Antibody Fv variants against a bacterial DUF3892 domain-containing protein

The target is a bacterial DUF3892 domain-containing protein: MRATRIRMKNGCSNSYNALEISEIYIEGCDNPGYYEKGVLHDYVTNNPGSIQVNISPYPNLVPATSSRGEKYVRSEPNDTQHDNLLKLPRG

The starting Fv, numbered sequentially along each chain, is: VH: QVQLQQWGAGLLKPSETLSLTCAVYGGPLNGYYWSWIRQPPGKGLEWIGEIDHSGSTDYNPSLKSRVTMSVDTSKNQFSLKVSSVTAADTAVYFCARQILDIDSMDVWGKGTTVTVSS VL: QSVLTQPPSASGTPGQRVSISCSGSSSNIGIPVVWWYQQLPGTAPKLLIFGNDKRPSGVPDRFSGSKSGTSASLAISGLRSEDEADYYCAAWDSSLKAVVFGTGTKVTVL

Predicted starting complex, target first:
């Protein structure tokens, strides 16, 4: 499956922090659509490597937990300085 | 790279209001918390509070009744007010960028020494 | 009353390993993240360790962090005179809804 778009939390449309993503559009499955980040966190925890971010080098979508315990997702770290998840089209 | 420049009055009388401002250069306000931390002479660090770009705040409960933070998005600045100061508010005050997902402060202002006369 | 407790001091000779403990609770260190600051005299704190055990760019690998349960530790291996500073742990406390700092540890290089 591939992550292809992001929705930001209200008032965060210009944010560069993955914690401020609310929902992510998932393709390559029976029900393509927006899924809440917490749902995706639990899914990729149980299914490592099942979803890639649709920007080269197509890193895995991986689970993360904030310092305050909020479940979210991010791109698996690579040699680039930027989280590819945040480069996806917004909307 | 992001830099913080802070200013405000450094000498106050008891009962006055402390007012400090921090300007953010080289980066956006959104995507971060913006925090104030103080350090009394010879003592440890105390987190005062945080504000995001929308104006949403969390304050240290020990100071909450006297603290107000604000943000000015048009100037890329955030500010601290501490009302009814006493000698116990004498400290170096720092502004900092606080990372949302890990809460660590990775960029700090140089500090402003605030003295409340006795 | 401090939420995060550190020893007030630690010392060693050059080349030794020094460890600094940070004792907290389930509402702060027991949530997933602790971080550490180094503060040289007369300066702002500098981020030394974040995300429990990660070093920012420019921090030497002789600094390491670890976390277990409600406690954290900072280790300085190969102690150097330039490491003489105050060290603070920090965490988010979910009960207070605040960032809390440790009581601070002065490291002295003998």
């Amino acid at each position: 499956m591939r992550a292809t778009r992001i929705r930001m939390k209200n008032g965060c449309s210009n944010s560069y922090n993955a914690l401020e993503i609310s929902e992510i559009y998932i393709e390559g499955c029976d029900n393509p659509g927006y899924y809440e980040k917490g749902v995706l966190h639990d899914y990729v925890t149980n299914n490592p490597g099942s979803i890639q971010v649709n920007i080269s080098p197509y890193p895995n979508l991986v689970p993360a937990t904030s310092s305050r315990g909020e479940k979210y997702v991010r791109s698996e770290p690579n040699d680039t300085q930027h989280d590819n998840l945040l480069k996806l089209p917004r909307g | 790279q992001v830099q913080l420049q802070q200013w405000g009055a450094g000498l106050l009388k008891p009962s006055e209001t402390l007012s400090l401002t921090c300007a953010v250069y080289g980066g956006p306000l959104n995507g971060y918390y913006w925090s104030w931390i103080r350090q009394p002479p010879g003592k440890g660090l105390e987190w005062i509070g945080e504000i995001d770009h929308s104006g949403s705040t969390d304050y240290n409960p020990s100071l909450k009744s006297r603290v107000t933070m604000s943000v000015d998005t048009s100037k890329n600045q955030f500010s601290l007010k501490v009302s009814s100061v006493t000698a116990a508010d004498t400290a170096v005050y720092f502004c900092a960028r606080q990372i949302l997902d890990i809460d660590s402060m990775d960029v700090w202002g140089k500090g402003t020494t605030v003295t409340v006369s006795s | 009353q401090s939420v995060l407790t550190q020893p007030p001091s630690a010392s060693g000779t050059p080349g030794q390993r020094v460890s600094i403990s940070c004792s907290g609770s389930s509402s702060n260190i027991g949530i997933p993240v602790v971080w550490w600051y180094q503060q040289l005299p007369g300066t702002a704190p500098k981020l030394l360790i974040f995300g429990n055990d990660k070093r920012p760019s420019g921090v030497p690998d002789r600094f390491s962090g670890s976390k277990s349960g409600t406690s954290a530790s900072l280790a300085i291996s190969g102690l150097r005179s330039e490491d003489e500073a105050d060290y603070y742990c920090a965490a988010w406390d979910s009960s207070l809804k605040a960032v809390v700092f440790g009581t601070g540890t002065k490291v002295t290089v003998l």

Every structure and binding effect described here is computed, not measured.

The first step is VH p.Tyr32His/p.Leu100Asp. Tyr32 in CDR-H1 has no steady target contact, while Leu100 in CDR-H3 rests against target Asn17 and Glu20. For predicted binding, the pair is detrimental, and the start remains the working design. The variant has no reliable bound structure, but an aspartate beside target Glu20 would plausibly be repelled.

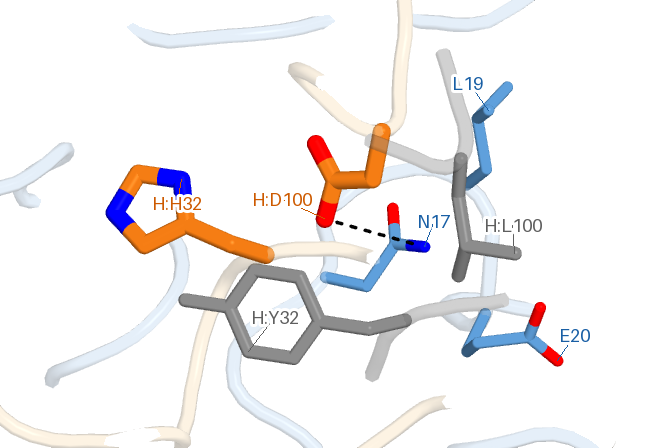
VH p.Tyr32His/p.Leu100Asp with target Asn17, Leu19 and Glu20, showing old side chains in gray, new ones in orange and target residues in blue. Dashes in these pictures mark polar contacts in a single prediction; the text counts only contacts that most of the models share.

Step two makes VH p.Asp101Gln/p.Ile102Thr in CDR-H3. Asp101 hydrogen-bonds to target Asn17 and Tyr72, lies against Leu19 and Tyr72, and holds Ser67 through its backbone. Ile102 only grazes that serine. The thing to know about this pair is that it strengthens the modelled interaction, and both replacements enter the working design. Gln101 keeps the bonds to target Asn17 and Ser67 and trades Tyr72 for Asp79, while the VH Gly31 backbone gains a bond to Asn17. A longer, neutral amide probably suits the acidic Asp79 better than a carboxylate does. Thr102 stays marginal, though its share is not isolated.

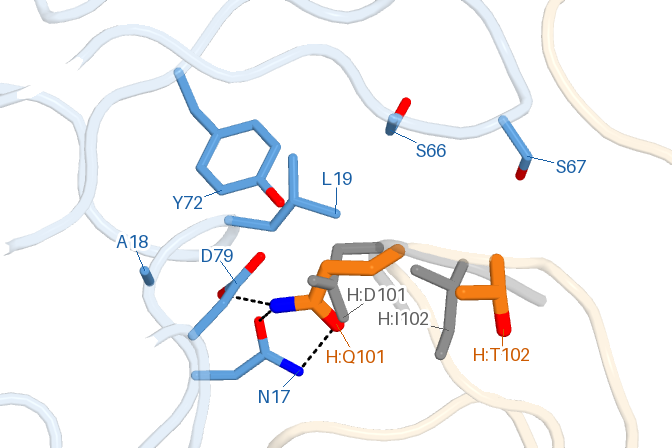
VH p.Asp101Gln/p.Ile102Thr with target Asn17, Ser67, Tyr72 and Asp79.

Step three tries VH p.Gly31His/p.Asp103Phe. Gly31 has its backbone bond to target Asn17, and Asp103 in CDR-H3 hydrogen-bonds to target Ser67 and forms a salt bridge with Arg68. These replacements in the binder greatly weaken predicted binding and are dropped. No dependable complex emerges. Phenylalanine cannot supply the aspartate's charge or side-chain hydrogen bonds, a likely cause, although His31 may also crowd the interface.

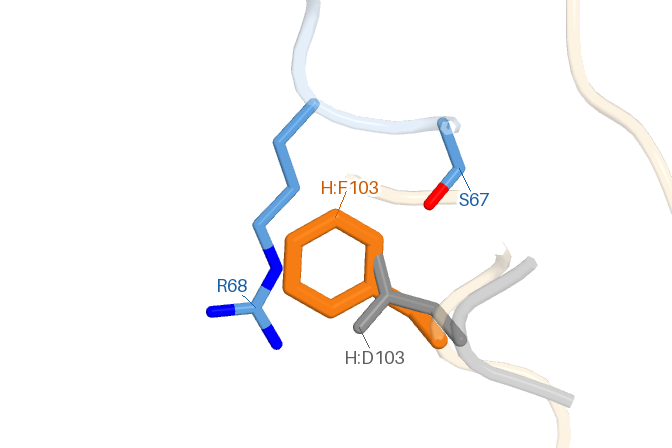
VH p.Asp103Phe laid onto the earlier design's pose, with target Ser67 and Arg68.

Step four is VH p.Gly31Thr/p.Leu100His, replacing the glycine bonded to target Asn17 and the leucine lying against Glu20. Predicted affinity declines from that of the working design, which stays. Thr31 loses the bond and merely brushes target Tyr16, while His100 bonds to Asn17. VH Asp58 gains a salt bridge to target Arg68, but VH Tyr33 lets go of that arginine and VH His53 loses its bond to target Gly11. The loops seem to shift at a net cost.

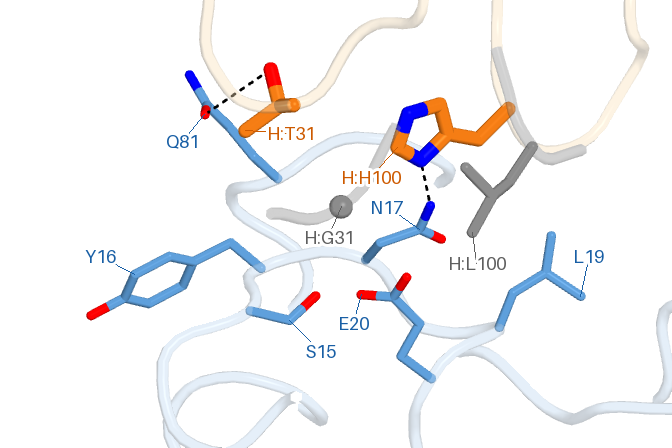
VH p.Gly31Thr/p.Leu100His with target Tyr16, Asn17 and Glu20.

Step five brings in VH p.Glu50Arg/VL p.Ile31Leu. Glu50 in CDR-H2 forms a salt bridge with target Arg68, and Ile31 in CDR-L1 just reaches Ser67. For this variant, the computed strength of binding shrinks sharply, and it is set aside. Its placement on the target is uncertain. The probable cause is the charge reversal, which makes one arginine face another.

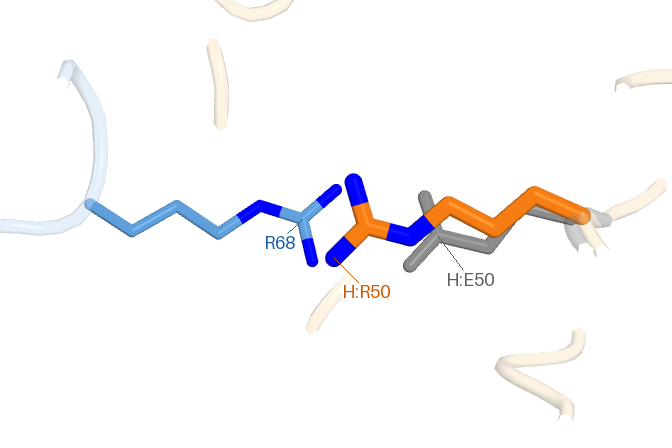
VH p.Glu50Arg laid onto the earlier design's pose, with target Arg68.

In step six the binder is altered by VH p.Asn30Ile/VL p.Val33Gly. Asn30 in CDR-H1 bonds to the backbone of target Asn14, and Val33 in CDR-L1 sits against Ser67. The predicted grip is much loosened, so the working design stands. There is no trustworthy pose to inspect. Glycine may remove support for target Ser67 and make CDR-L1 too flexible, but this step alone cannot separate the replacements.

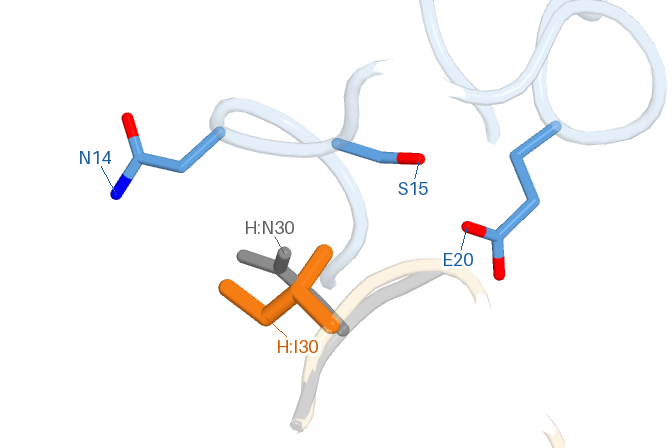
VH p.Asn30Ile laid onto the earlier design's pose, with target Asn14, Ser15 and Glu20.

Step seven tests VH p.Gly31Leu/p.His53Arg. Gly31 bonds to target Asn17, while His53 in CDR-H2 bonds to the backbone of target Gly11 and touches Cys12. For expected binding, the pair is strongly detrimental and is not kept. The variant cannot be placed with confidence. Both positions approach the target closely and may lack room for longer side chains.

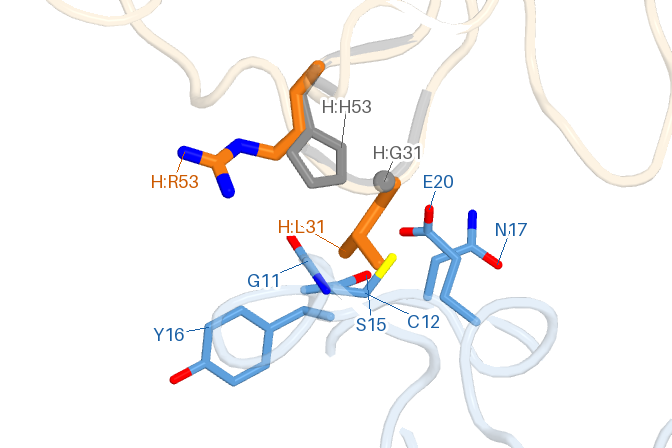
VH p.Gly31Leu/p.His53Arg laid onto the earlier design's pose, with target Gly11, Cys12 and Asn17.

Step eight is VH p.Leu100Asn/p.Thr102Pro. Leu100 leans on target Glu20, and Thr102 skims Ser67. The thing to know here is that the modelled interaction weakens greatly, and neither replacement is retained. The new contacts are unresolved. Proline restricts the backbone and could distort the stretch through which VH Gln101 and Asp103 hold target Ser67, while losing leucine may add to the cost.

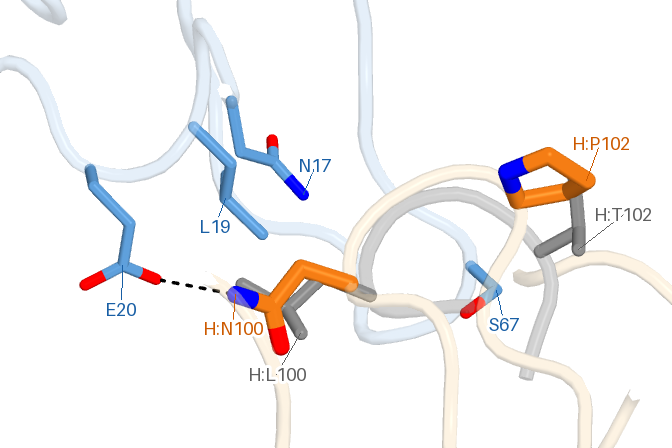
VH p.Leu100Asn/p.Thr102Pro with target Leu19, Glu20 and Ser67.

Step nine makes VH p.Asn30Thr/p.Tyr33Gln in CDR-H1. Asn30 bonds to the target's Asn14 backbone, and Tyr33 both lies against target Arg68 and hydrogen-bonds to it. This pair in the binder weakens predicted binding, leaving the working design unchanged. Thr30 touches target Ser15, but Gln33 finds no steady partner. Losing an aromatic ring beside the arginine is the likeliest explanation.

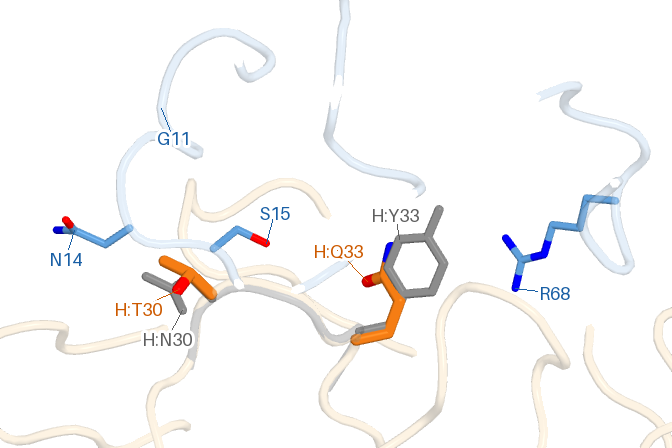
VH p.Asn30Thr/p.Tyr33Gln with target Asn14, Ser15 and Arg68.

Step ten tries VH p.Asn30Ile/VL p.Pro32Thr. Asn30 still bonds to the target's Asn14 backbone, and Pro32 in CDR-L1 rests on Ser67. Predicted affinity shows a large improvement over the working design, and both replacements are carried forward. Ile30 nestles against target Cys12, Asn14 and Ser15, and Thr32 adds a hydrogen bond to the Ser67 backbone. Broader packing and the new bond may both contribute. Because step six also contains Ile30, its loss now points toward VL Gly33.

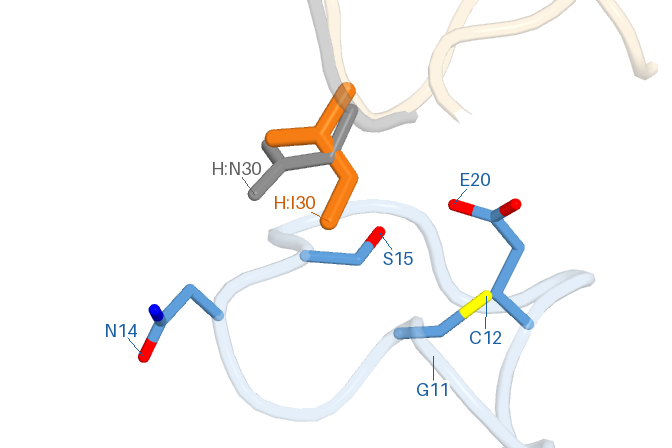
VH p.Asn30Ile with target Cys12, Asn14 and Ser15.

Step eleven introduces VH p.Ser54Arg/VL p.Ser94Phe, in CDR-H2 and CDR-L3. Neither serine contacts the target consistently. For this variant, the computed strength of binding grows, and it becomes the working design. Arg54 bonds to the backbone of target Asn10, Phe94 settles against Arg68, and VH Leu100 now also meets Leu19. The larger side chains apparently reach surface that serine cannot, though their separate contributions are unknown.

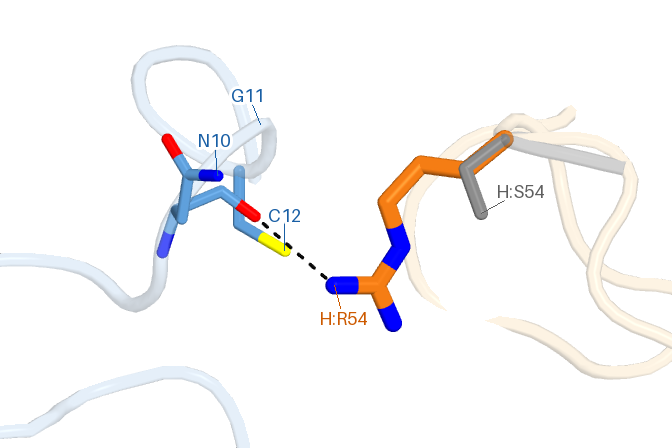
VH p.Ser54Arg with target Asn10, Gly11 and Cys12.

In step twelve the binder is altered by VH p.Arg54His/p.Leu100Tyr. Arg54 holds the target's Asn10 backbone, and Leu100 covers Leu19 and Glu20. The modelled grip is loosened, and the pair is dropped. His54 touches target Gly11 without the Asn10 bond, Tyr100 keeps only Leu19, and VL Val33 leaves Ser67. Histidine may lack the geometry for that bond, and tyrosine's bulk may nudge neighbouring loops.

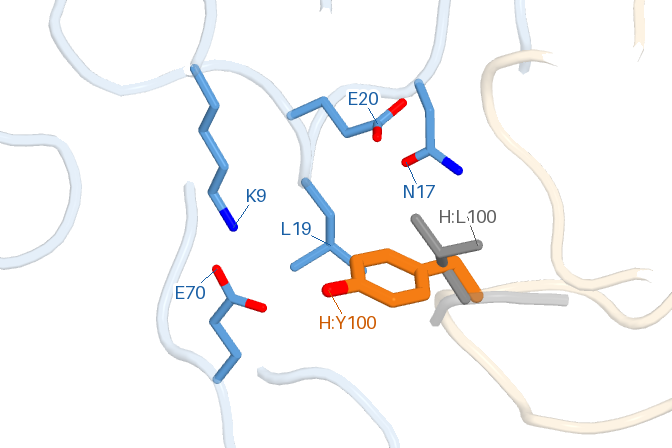
VH p.Leu100Tyr with target Asn17, Leu19 and Glu20.

Step thirteen is VH p.His53Phe/VL p.Phe94Tyr. His53 bonds to the target's Gly11 backbone, and Phe94 lies against Arg68. For predicted binding, these replacements are highly detrimental, and the working design stays. Phe53 touches target Cys12 but cannot form the hydrogen bond, Tyr94 has no lasting contact, and VH Asp103 loses its backbone bond to target Ser67. This suggests that an aromatic ring alone is not enough at one or both sites.

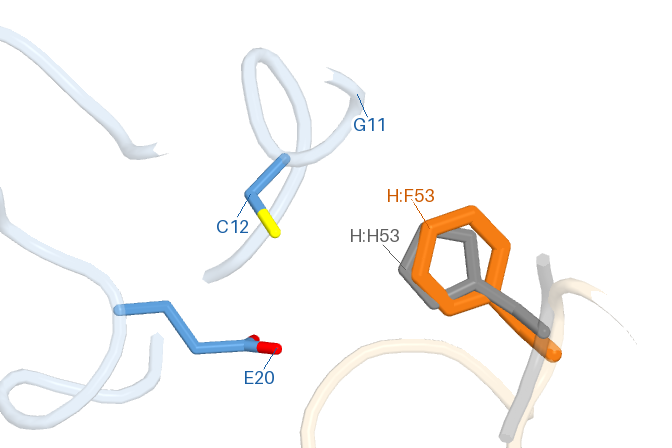
VH p.His53Phe with target Gly11, Cys12 and Glu20.

Step fourteen tests VH p.Asp103Glu/VL p.Val33Thr. Asp103 engages target Ser67 and Arg68, and Val33 backs onto Ser67. The thing to know about this pair is that it severely weakens the computed interaction, so it is not kept. No convincing bound structure results. Glutamate preserves charge and threonine roughly preserves shape, so the site appears sensitive to the acid's length, to polarity in the valine's place, or to both.

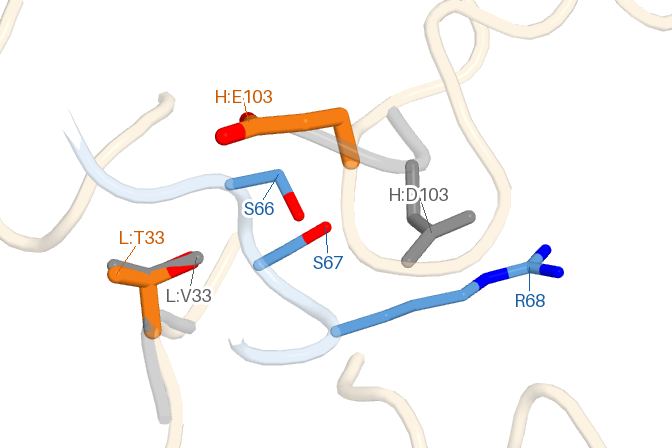
VH p.Asp103Glu/VL p.Val33Thr laid onto the earlier design's pose, with target Ser66, Ser67 and Arg68.

Step fifteen makes VH p.Tyr33Gln/p.Arg54Asn. Tyr33 holds target Arg68, and Arg54 bonds to the Asn10 backbone. Together the replacements weaken expected binding and are set aside. Asn54 keeps the bond and touches target Gly11, whereas Gln33 again has no steady contact. CDR-H3 also loses packing against target Leu19, Ser67 and Tyr72. As in step nine, the missing tyrosine is the main suspect, though it is never replaced alone.

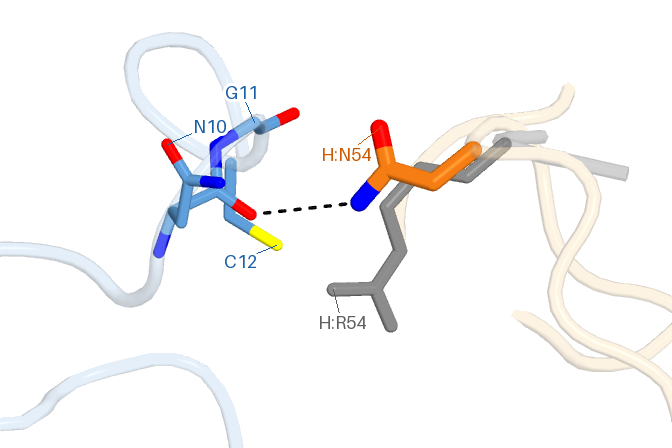
VH p.Arg54Asn with target Asn10, Gly11 and Cys12.

Step sixteen tries VH p.Ile30Gln/p.Leu100Val. Ile30 lies across target Cys12, Asn14 and Ser15, and Leu100 across Leu19 and Glu20. Predicted affinity declines steeply from that of the working design. Gln30 keeps the same neighbours and adds hydrogen bonds to the target backbone at Asn14 and Ser15, while Val100 retains only Leu19. These contacts do not explain so large a loss, although burying a polar amide and shortening the leucine could each carry a cost.

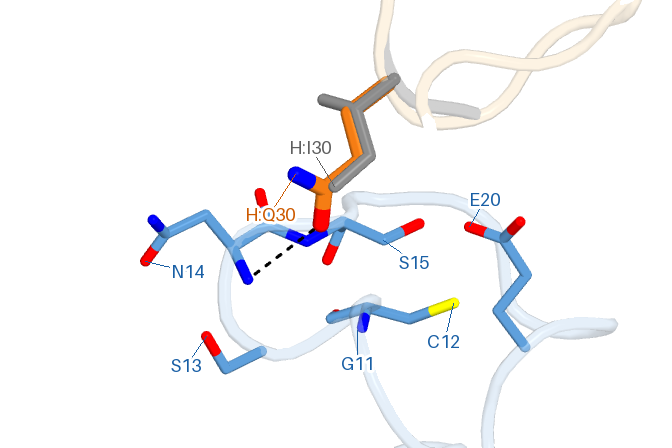
VH p.Ile30Gln with target Cys12, Asn14 and Ser15.

The best design overall is that of step eleven, predicted to bind far better than the start. It carries VH p.Asn30Ile/p.Ser54Arg/p.Asp101Gln/p.Ile102Thr and VL p.Pro32Thr/p.Ser94Phe.

Its sequence is: VH: QVQLQQWGAGLLKPSETLSLTCAVYGGPLIGYYWSWIRQPPGKGLEWIGEIDHRGSTDYNPSLKSRVTMSVDTSKNQFSLKVSSVTAADTAVYFCARQILQTDSMDVWGKGTTVTVSS VL: QSVLTQPPSASGTPGQRVSISCSGSSSNIGITVVWWYQQLPGTAPKLLIFGNDKRPSGVPDRFSGSKSGTSASLAISGLRSEDEADYYCAAWDFSLKAVVFGTGTKVTVL

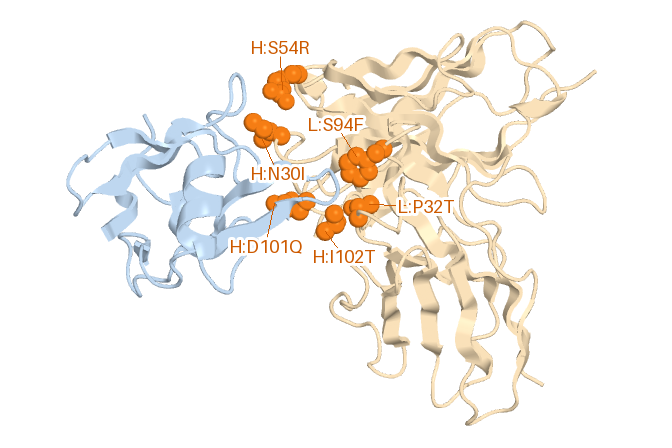
The whole final complex, with the target pale blue, the binder pale orange and side chains that differ from the start as orange spheres.

The predictions favor a binder that surrounds target Arg68 with acids (VH Glu50, Asp58 and Asp103) and aromatic rings (VH Tyr33, VL Trp92 and VL Phe94). Next to it, target Ser67 takes hydrogen bonds from the backbone of VH 101 to 103, the Asp103 side chain and VL Thr32, with nonpolar support from VL Val33.

Along the target's stretch from Asn10 to Glu20, they favor aliphatic side chains at VH Ile30 and Leu100, glycine at VH 31, and hydrogen-bond donors to the target backbone at VH His53 and Arg54. A neutral amide at VH Gln101 links target Asn17 and Asp79.

They disfavor a positive charge facing target Arg68, proline at VH 102, and loss of VH Tyr33 or His53. Every variant replacing VH Gly31, VH Leu100, VH Asp103 or VL Val33 also fares worse, even where the change is conservative. Because all replacements come in pairs, each single-position preference remains an inference.